Nanobody substitutions against the phosphocarrier protein HPr

Target, bacterial phosphocarrier protein HPr: MSISKNLTIRSSVGLHARPAAEFVKIAQEFNGEVTISYNDQEVDGKSMIGILKLGIKKDTSFDLTLNGENEDDYMLKFEELITKDD

Starting nanobody, numbered sequentially along the chain: AVQLQASGGGFVQPGGSLRLSCAASGFTDPIAVMGWFRQAPGKEREFVSAIYSNGGRTYYADSVKGRFTISRDNSKNTVYLQMNSLRAEDTATYYCAAAVRVYGTPYTNYEYWGQGTQVTVSS

In silico complex, binder last:
């Protein structure tokens, strides 16, 4: 099943460094596809290189699509990570 | 409170144009998709068009493709429906809708609805 949400990252470093590594860790646990859409680009959310190429900075929004098993539970995990202040 | 404020309806001759607007406010979660639906008297409400908040993805019903264009402003809280080459069968109440979660494609399952705006195409 597929679920999409718009998320805004609050980390001072954006979706880079530790937040990006934590994102990839959760994404690799997810049984299914993880897609990030930003600036008319789509990347595999399980790819550290793909995520870093997007250049998602603090307070920037992006679309996250999960297509697989337990997508609602994993969406909550990603939401907590993305909205966490540091 | 969540509000979706639709405007821009009116009377127009066949072949004419109208532009609908829908402004969203009061959302605590980011909006994932906004869309337009329409309902003519005695008919079921039908999907018209939708646009995602990022990535610029747009969807259109076959009956309006090439004539209607959905867009949004830079804030992503206001969407527009440019309706060109209007026909009598486009006569309906047009509803703006929004969802913070999209399951599958954006044709159904919208959580929030505005009041309608009337579009009447008459010769």

All structures and binding outcomes here are computed predictions, and none has been measured.

1. With p.Ile31Gln, p.Asn54Asp and p.Val102Gln, the nanobody underperforms its parent, the starting design, in silico. In the parent, Ile31 grazes HPr Asn6, Asn54 contacts HPr Ser61, Phe62 and Asp63, and Val102 pairs backbones with HPr Ser4. The candidate has no reliable pose. An aspartate near HPr Asp63 could be repelled, but the three effects cannot be separated.

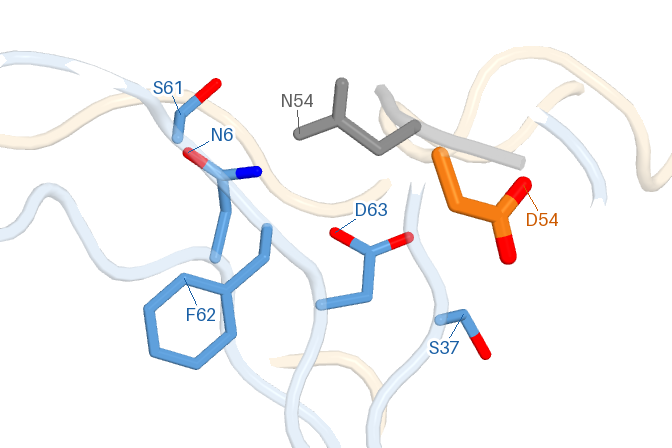
Binder p.Asn54Asp, overlaid on the parent's pose near HPr Ser61, Phe62 and Asp63, with the old side chain gray, the new one orange and target residues blue. The close-ups each come from a single predicted structure, whose polar contacts are dashed; the text counts only contacts that most of the models share.

2. The substitution p.Tyr103Arg makes binding less likely, by the model. Tyr103, in CDR3, rests against HPr Ile3 and hydrogen-bonds to Asp72 on an HPr helix. Arginine could in principle pair with that acid, but no dependable complex emerges. This parent may rely on the ring's packing.

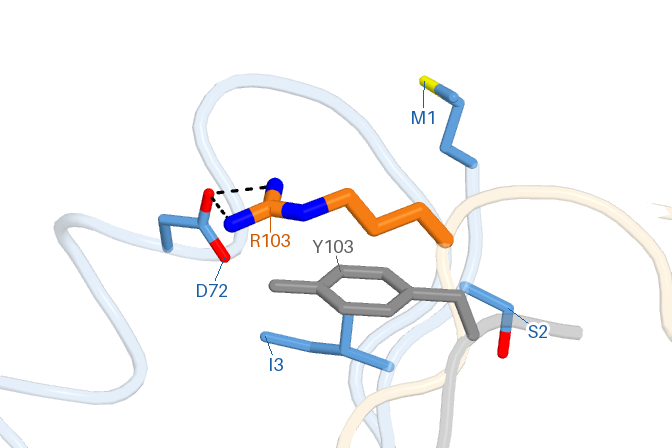
Binder p.Tyr103Arg beside HPr Ser2, Ile3 and Asp72.

3. Carrying p.Ala32Thr, this candidate outperforms the parent in silico. Ala32, in CDR1, packs only against HPr Lys5. Threonine also reaches HPr Ser4 and hydrogen-bonds to the backbone of HPr Asn6, which may outweigh the loss of the bond between the binder's Asn54 backbone and HPr Asp63. Thr32 is carried forward.

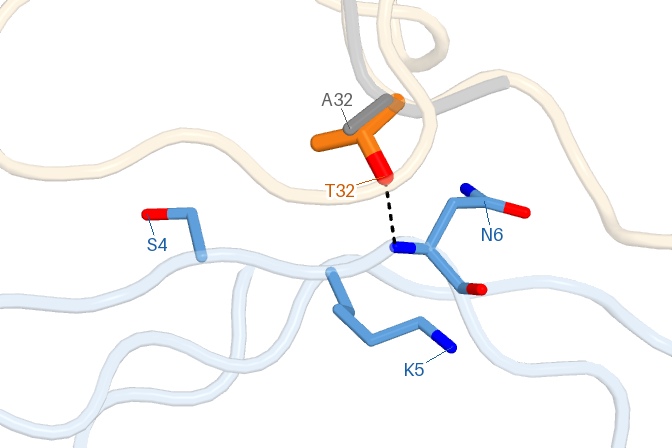
Binder p.Ala32Thr beside HPr Ser4, Lys5 and Asn6.

4. Combining p.Asn54Ser, p.Arg57Met and p.Tyr103Pro leaves the nanobody far less likely to bind, by the model. The parent's Asn54 bonds to the HPr Ser37 backbone and packs against HPr Asp63, while Arg57 skims HPr Glu42 and Thr65. Proline removes the ring and hydroxyl of Tyr103 and might distort CDR3, though no trustworthy pose is available to confirm this.

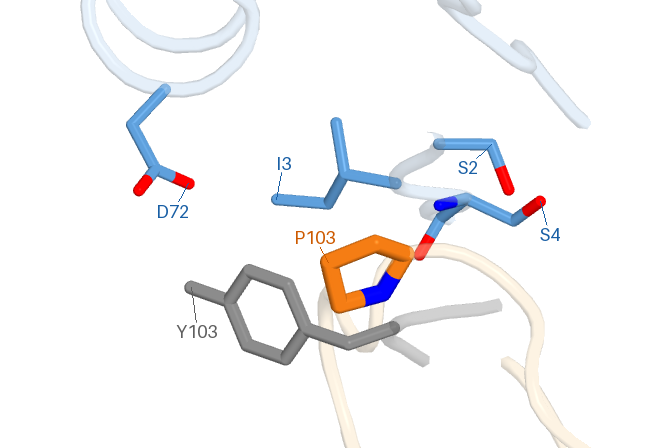
Binder p.Tyr103Pro, overlaid on the parent's pose near HPr Ile3 and Asp72.

5. The pair p.Ser53Asn and p.Tyr103Leu underperforms heavily in silico. The parent's Ser53 only brushes HPr Asn6, whereas Tyr103 engages HPr Ile3 and Asp72. Leucine is hydrophobic but cannot supply tyrosine's hydrogen bond. The candidate's placement is uncertain, and either substitution could be responsible.

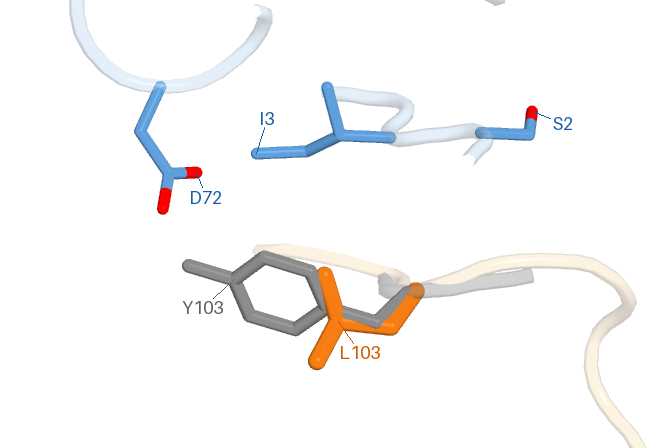
Binder p.Tyr103Leu beside HPr Ser2, Ile3 and Asp72.

6. By the model, a candidate with p.Tyr52Phe, p.Val102Met and p.Tyr103Phe is much less likely to bind. It loses hydroxyls from Tyr52, which lightly touches HPr Ser4 and Asp63, and from Tyr103, which bonds to HPr Asp72. Methionine also lengthens the side chain where the binder pairs with HPr Ser4. No convincing pose emerges, and the blame cannot be divided.

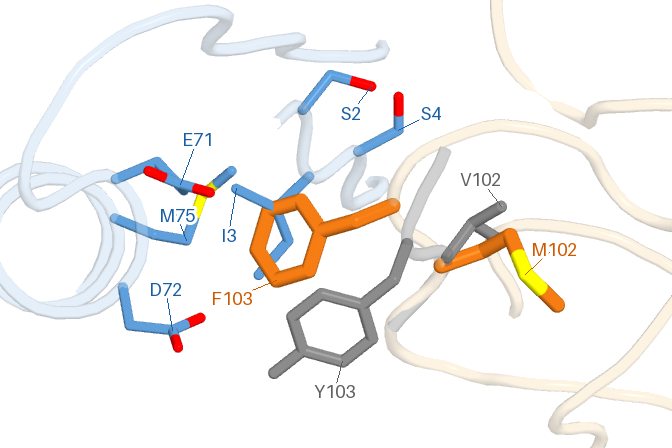
Binder p.Tyr103Phe and p.Val102Met, overlaid on the parent's pose near HPr Ile3, Ser4 and Asp72.

7. Together, p.Thr32Gln and p.Arg101Lys underperform the parent by a wide margin in silico. Glutamine may be too long to reproduce Thr32's bond to the HPr Asn6 backbone. Arg101 packs against HPr Ile3 and Lys5, and lysine retains its positive charge, a questionable match for the latter. The new contacts cannot be reliably modelled.

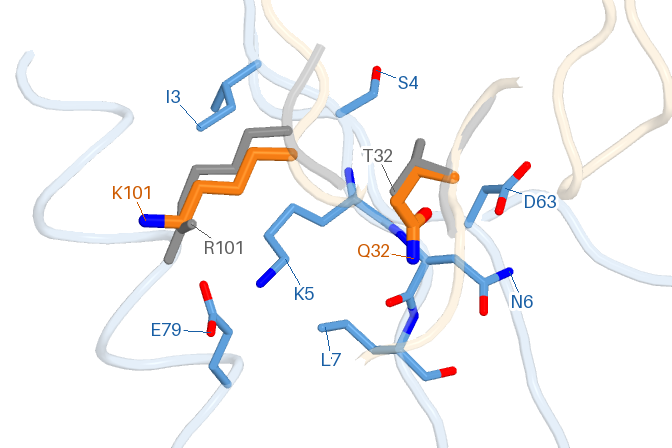
Binder p.Arg101Lys and p.Thr32Gln, overlaid on the parent's pose near HPr Ile3, Lys5 and Asn6.

8. With p.Pro30His, the model finds binding less likely. Pro30 lies against HPr Asn6, but histidine makes no consistent target contact. The compact, rigid proline probably suits this spot better, and new packing between binder Asn54 and HPr Phe62 does not appear to compensate.

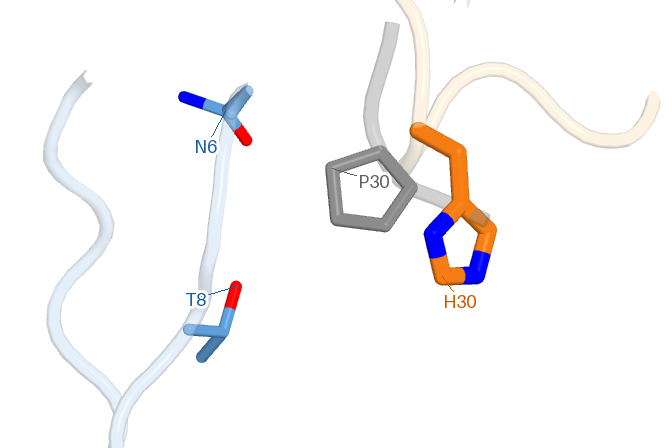
Binder p.Pro30His beside HPr Asn6 and Thr8.

9. On its own, p.Arg57Ser underperforms sharply in silico. Arg57 only skims HPr Glu42 and Thr65 in the parent, so its contacts do not explain why the candidate lacks a credible pose. Longer-range attraction to nearby HPr acids may matter, since Arg57 forms a salt bridge with HPr Asp63 in the starting design.

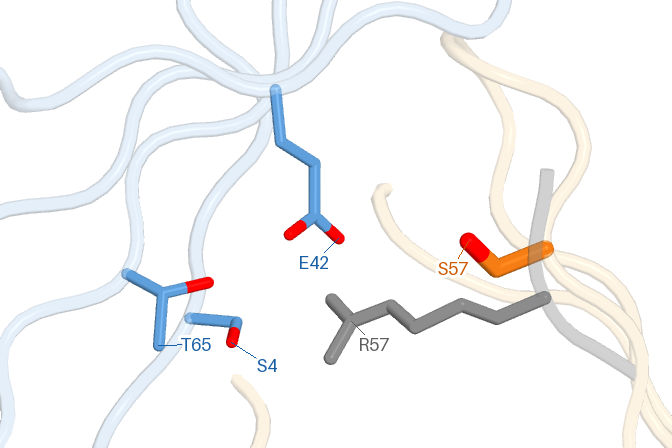
Binder p.Arg57Ser beside HPr Glu42 and Thr65.

10. The candidate bearing p.Gly55Arg and p.Tyr103Met is far less likely to bind, by the model. Gly55 sits at the fringe of HPr Asp40, where arginine offers a complementary charge but adds bulk and restricts the backbone. Methionine gives up Tyr103's hydroxyl, the partner of HPr Asp72. Without a settled pose, both explanations remain tentative.

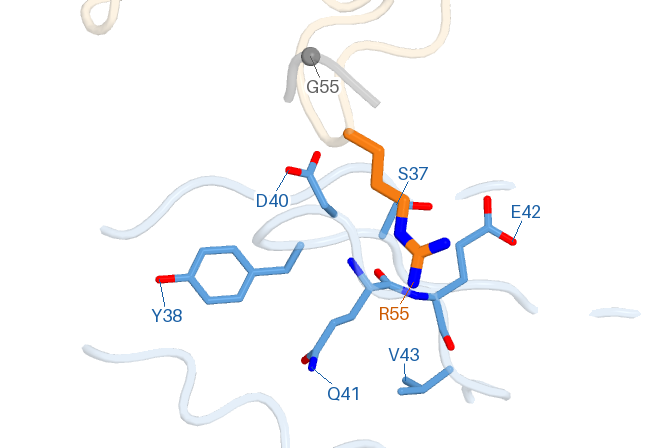
Binder p.Gly55Arg, overlaid on the parent's pose near HPr Asp40 and Glu42.

11. In silico, p.Asn54Ala outperforms the parent. Asparagine's bond to the HPr Ser37 backbone disappears, but alanine packs against HPr Phe62, and its backbone bonds to HPr Asn39 and Asp63. The neighbouring Gly55 backbone gains bonds to HPr Asp40 and Asp63. A smaller side chain seems to let CDR2 settle closer. Ala54 joins Thr32 in the parent.

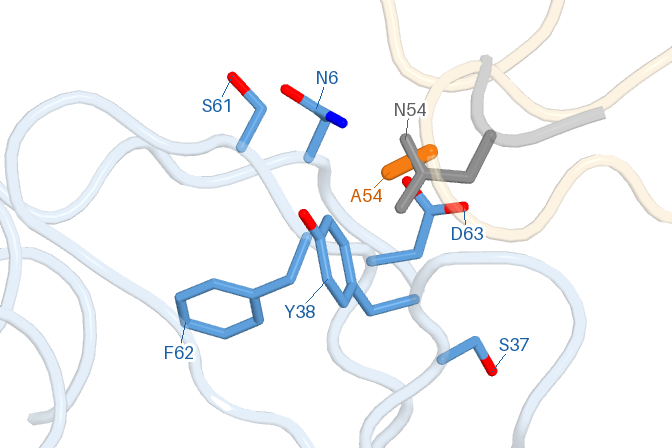
Binder p.Asn54Ala beside HPr Ser37, Phe62 and Asp63.

12. Introducing p.Thr32Ala, p.Ala54Ser and p.Arg101Val makes binding more likely, by the model. Ser54 keeps alanine's contacts and adds hydrogen bonds to HPr Asn6 and the HPr Ser61 backbone, while binder Ser53 now packs against that same asparagine. Val101 still lies against HPr Ile3 and Lys5, without arginine's like charge. These gains apparently outweigh losing Thr32's extra contacts and Tyr103's bond to HPr Asp72. No single substitution can be credited, and all three are kept.

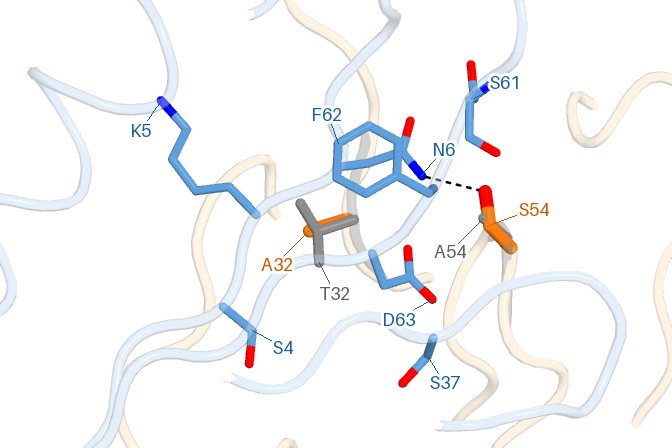
Binder p.Ala54Ser and p.Thr32Ala beside HPr Lys5, Asn6, Ser61 and Asp63.

13. With p.Pro30Ser, p.Val101Glu and p.Gly104Asp, the candidate greatly underperforms in silico. Ser30 still packs against HPr Asn6, Asp104 keeps glycine's backbone pairing with HPr Ser2, and Glu101 trades packing against HPr Ile3 for a salt bridge with HPr Lys5. These contacts hardly explain so large a drop, although partly burying two acids could be costly. A new salt bridge is no guarantee of improvement.

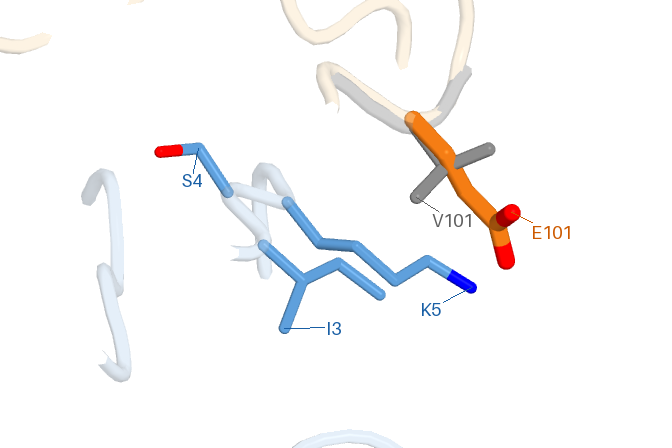
Binder p.Val101Glu beside HPr Ile3, Ser4 and Lys5.

14. The combination of p.Ser53Tyr and p.Tyr103Arg outperforms the parent in silico. Tyr53 packs against HPr Asn6, as serine did, and Arg103 exchanges packing against HPr Ile3 for a salt bridge with HPr Asp72. The same arginine underperforms in candidate 2, so context matters: Tyr53 may provide the gain, or earlier changes, such as removing the charge of Arg101, may make Arg103 useful. Both substitutions are carried forward.

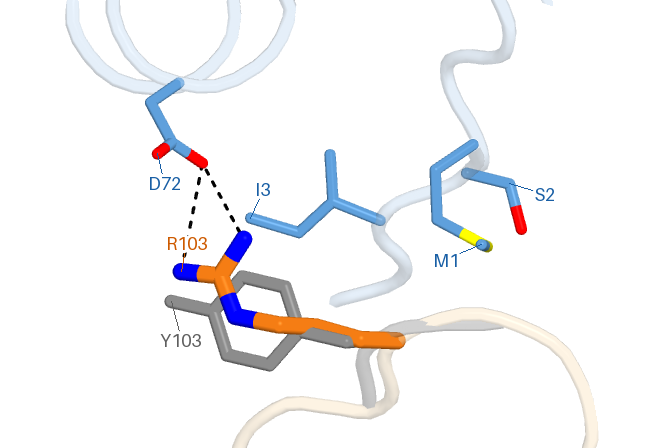
Binder p.Tyr103Arg beside HPr Ser2, Ile3 and Asp72.

15. Pairing p.Ala32Trp with p.Val102Ser makes the nanobody much less likely to bind, by the model. Tryptophan may crowd the site where Ala32 meets HPr Lys5. Serine favors an extended backbone less than valine does, which could loosen the pairing with HPr Ser4. There is no reliable complex in which to check either idea.

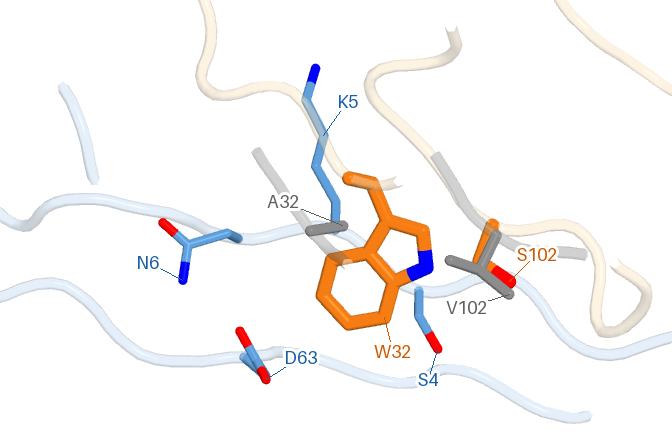
Binder p.Ala32Trp and p.Val102Ser beside HPr Ser4, Lys5 and Asn6.

16. A candidate with p.Ser54Trp, p.Gly55Ile and p.Gly104Gln underperforms severely in silico. The parent's Ser54 and Gly55 carry the CDR2 hydrogen bonds, including those to HPr Asn39, Asp40 and Asp63, and Gly104 bonds to HPr Ser2. The candidate cannot be placed with confidence, plausibly because larger side chains obstruct these close backbone approaches.

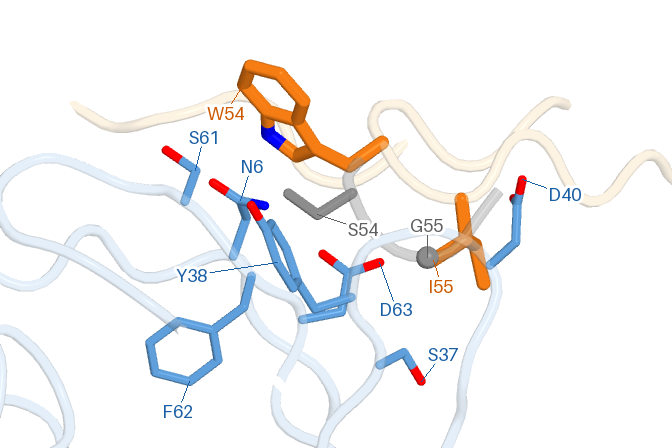
Binder p.Ser54Trp and p.Gly55Ile beside HPr Asp40, Phe62 and Asp63.

Candidate 14 is the best overall and, by the model, is far more likely to bind than the starting design. Its interface is confidently predicted, and its net substitutions are p.Ser53Tyr, p.Asn54Ser, p.Arg101Val and p.Tyr103Arg.

Final nanobody: AVQLQASGGGFVQPGGSLRLSCAASGFTDPIAVMGWFRQAPGKEREFVSAIYYSGGRTYYADSVKGRFTISRDNSKNTVYLQMNSLRAEDTATYYCAAAVVVRGTPYTNYEYWGQGTQVTVSS

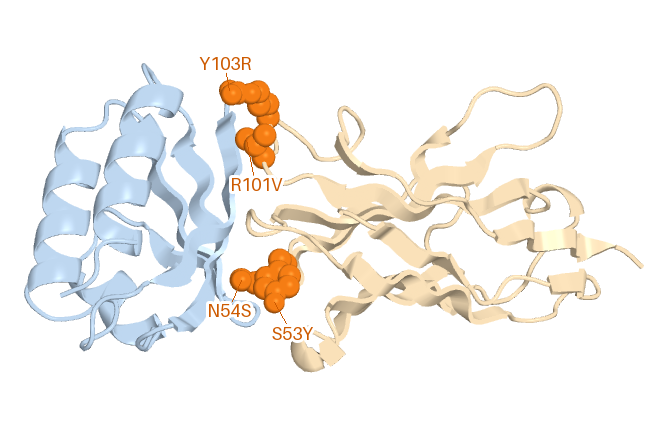
The final complex, with HPr pale blue, the binder pale orange and side chains that differ from the start as orange spheres.

The predictions favor a binder that brings its backbone close to HPr in two places. In CDR3, Val102 and Gly104 pair with the HPr strand at Ser4 and Ser2, and an uncharged Val101 covers HPr Ile3 and Lys5. Binder position 103 suits a side chain able to reach HPr Asp72, tyrosine or arginine depending on the surrounding sequence. In CDR2, a small alanine or serine at 54, followed by Gly55, allows backbone bonds to HPr Asn39, Asp40 and Asp63.

Around these anchors, the predictions favor keeping Arg57, which ends in a salt bridge with HPr Glu42, along with Pro30 and Tyr53 against HPr Asn6 and alanine or threonine at binder position 32. They disfavor histidine at 30 and serine at 57. Bulky residues at 32, 54 and 55, acids at 101 and 104, and replacements for Val102 also look best avoided, although that evidence comes only from combined substitutions.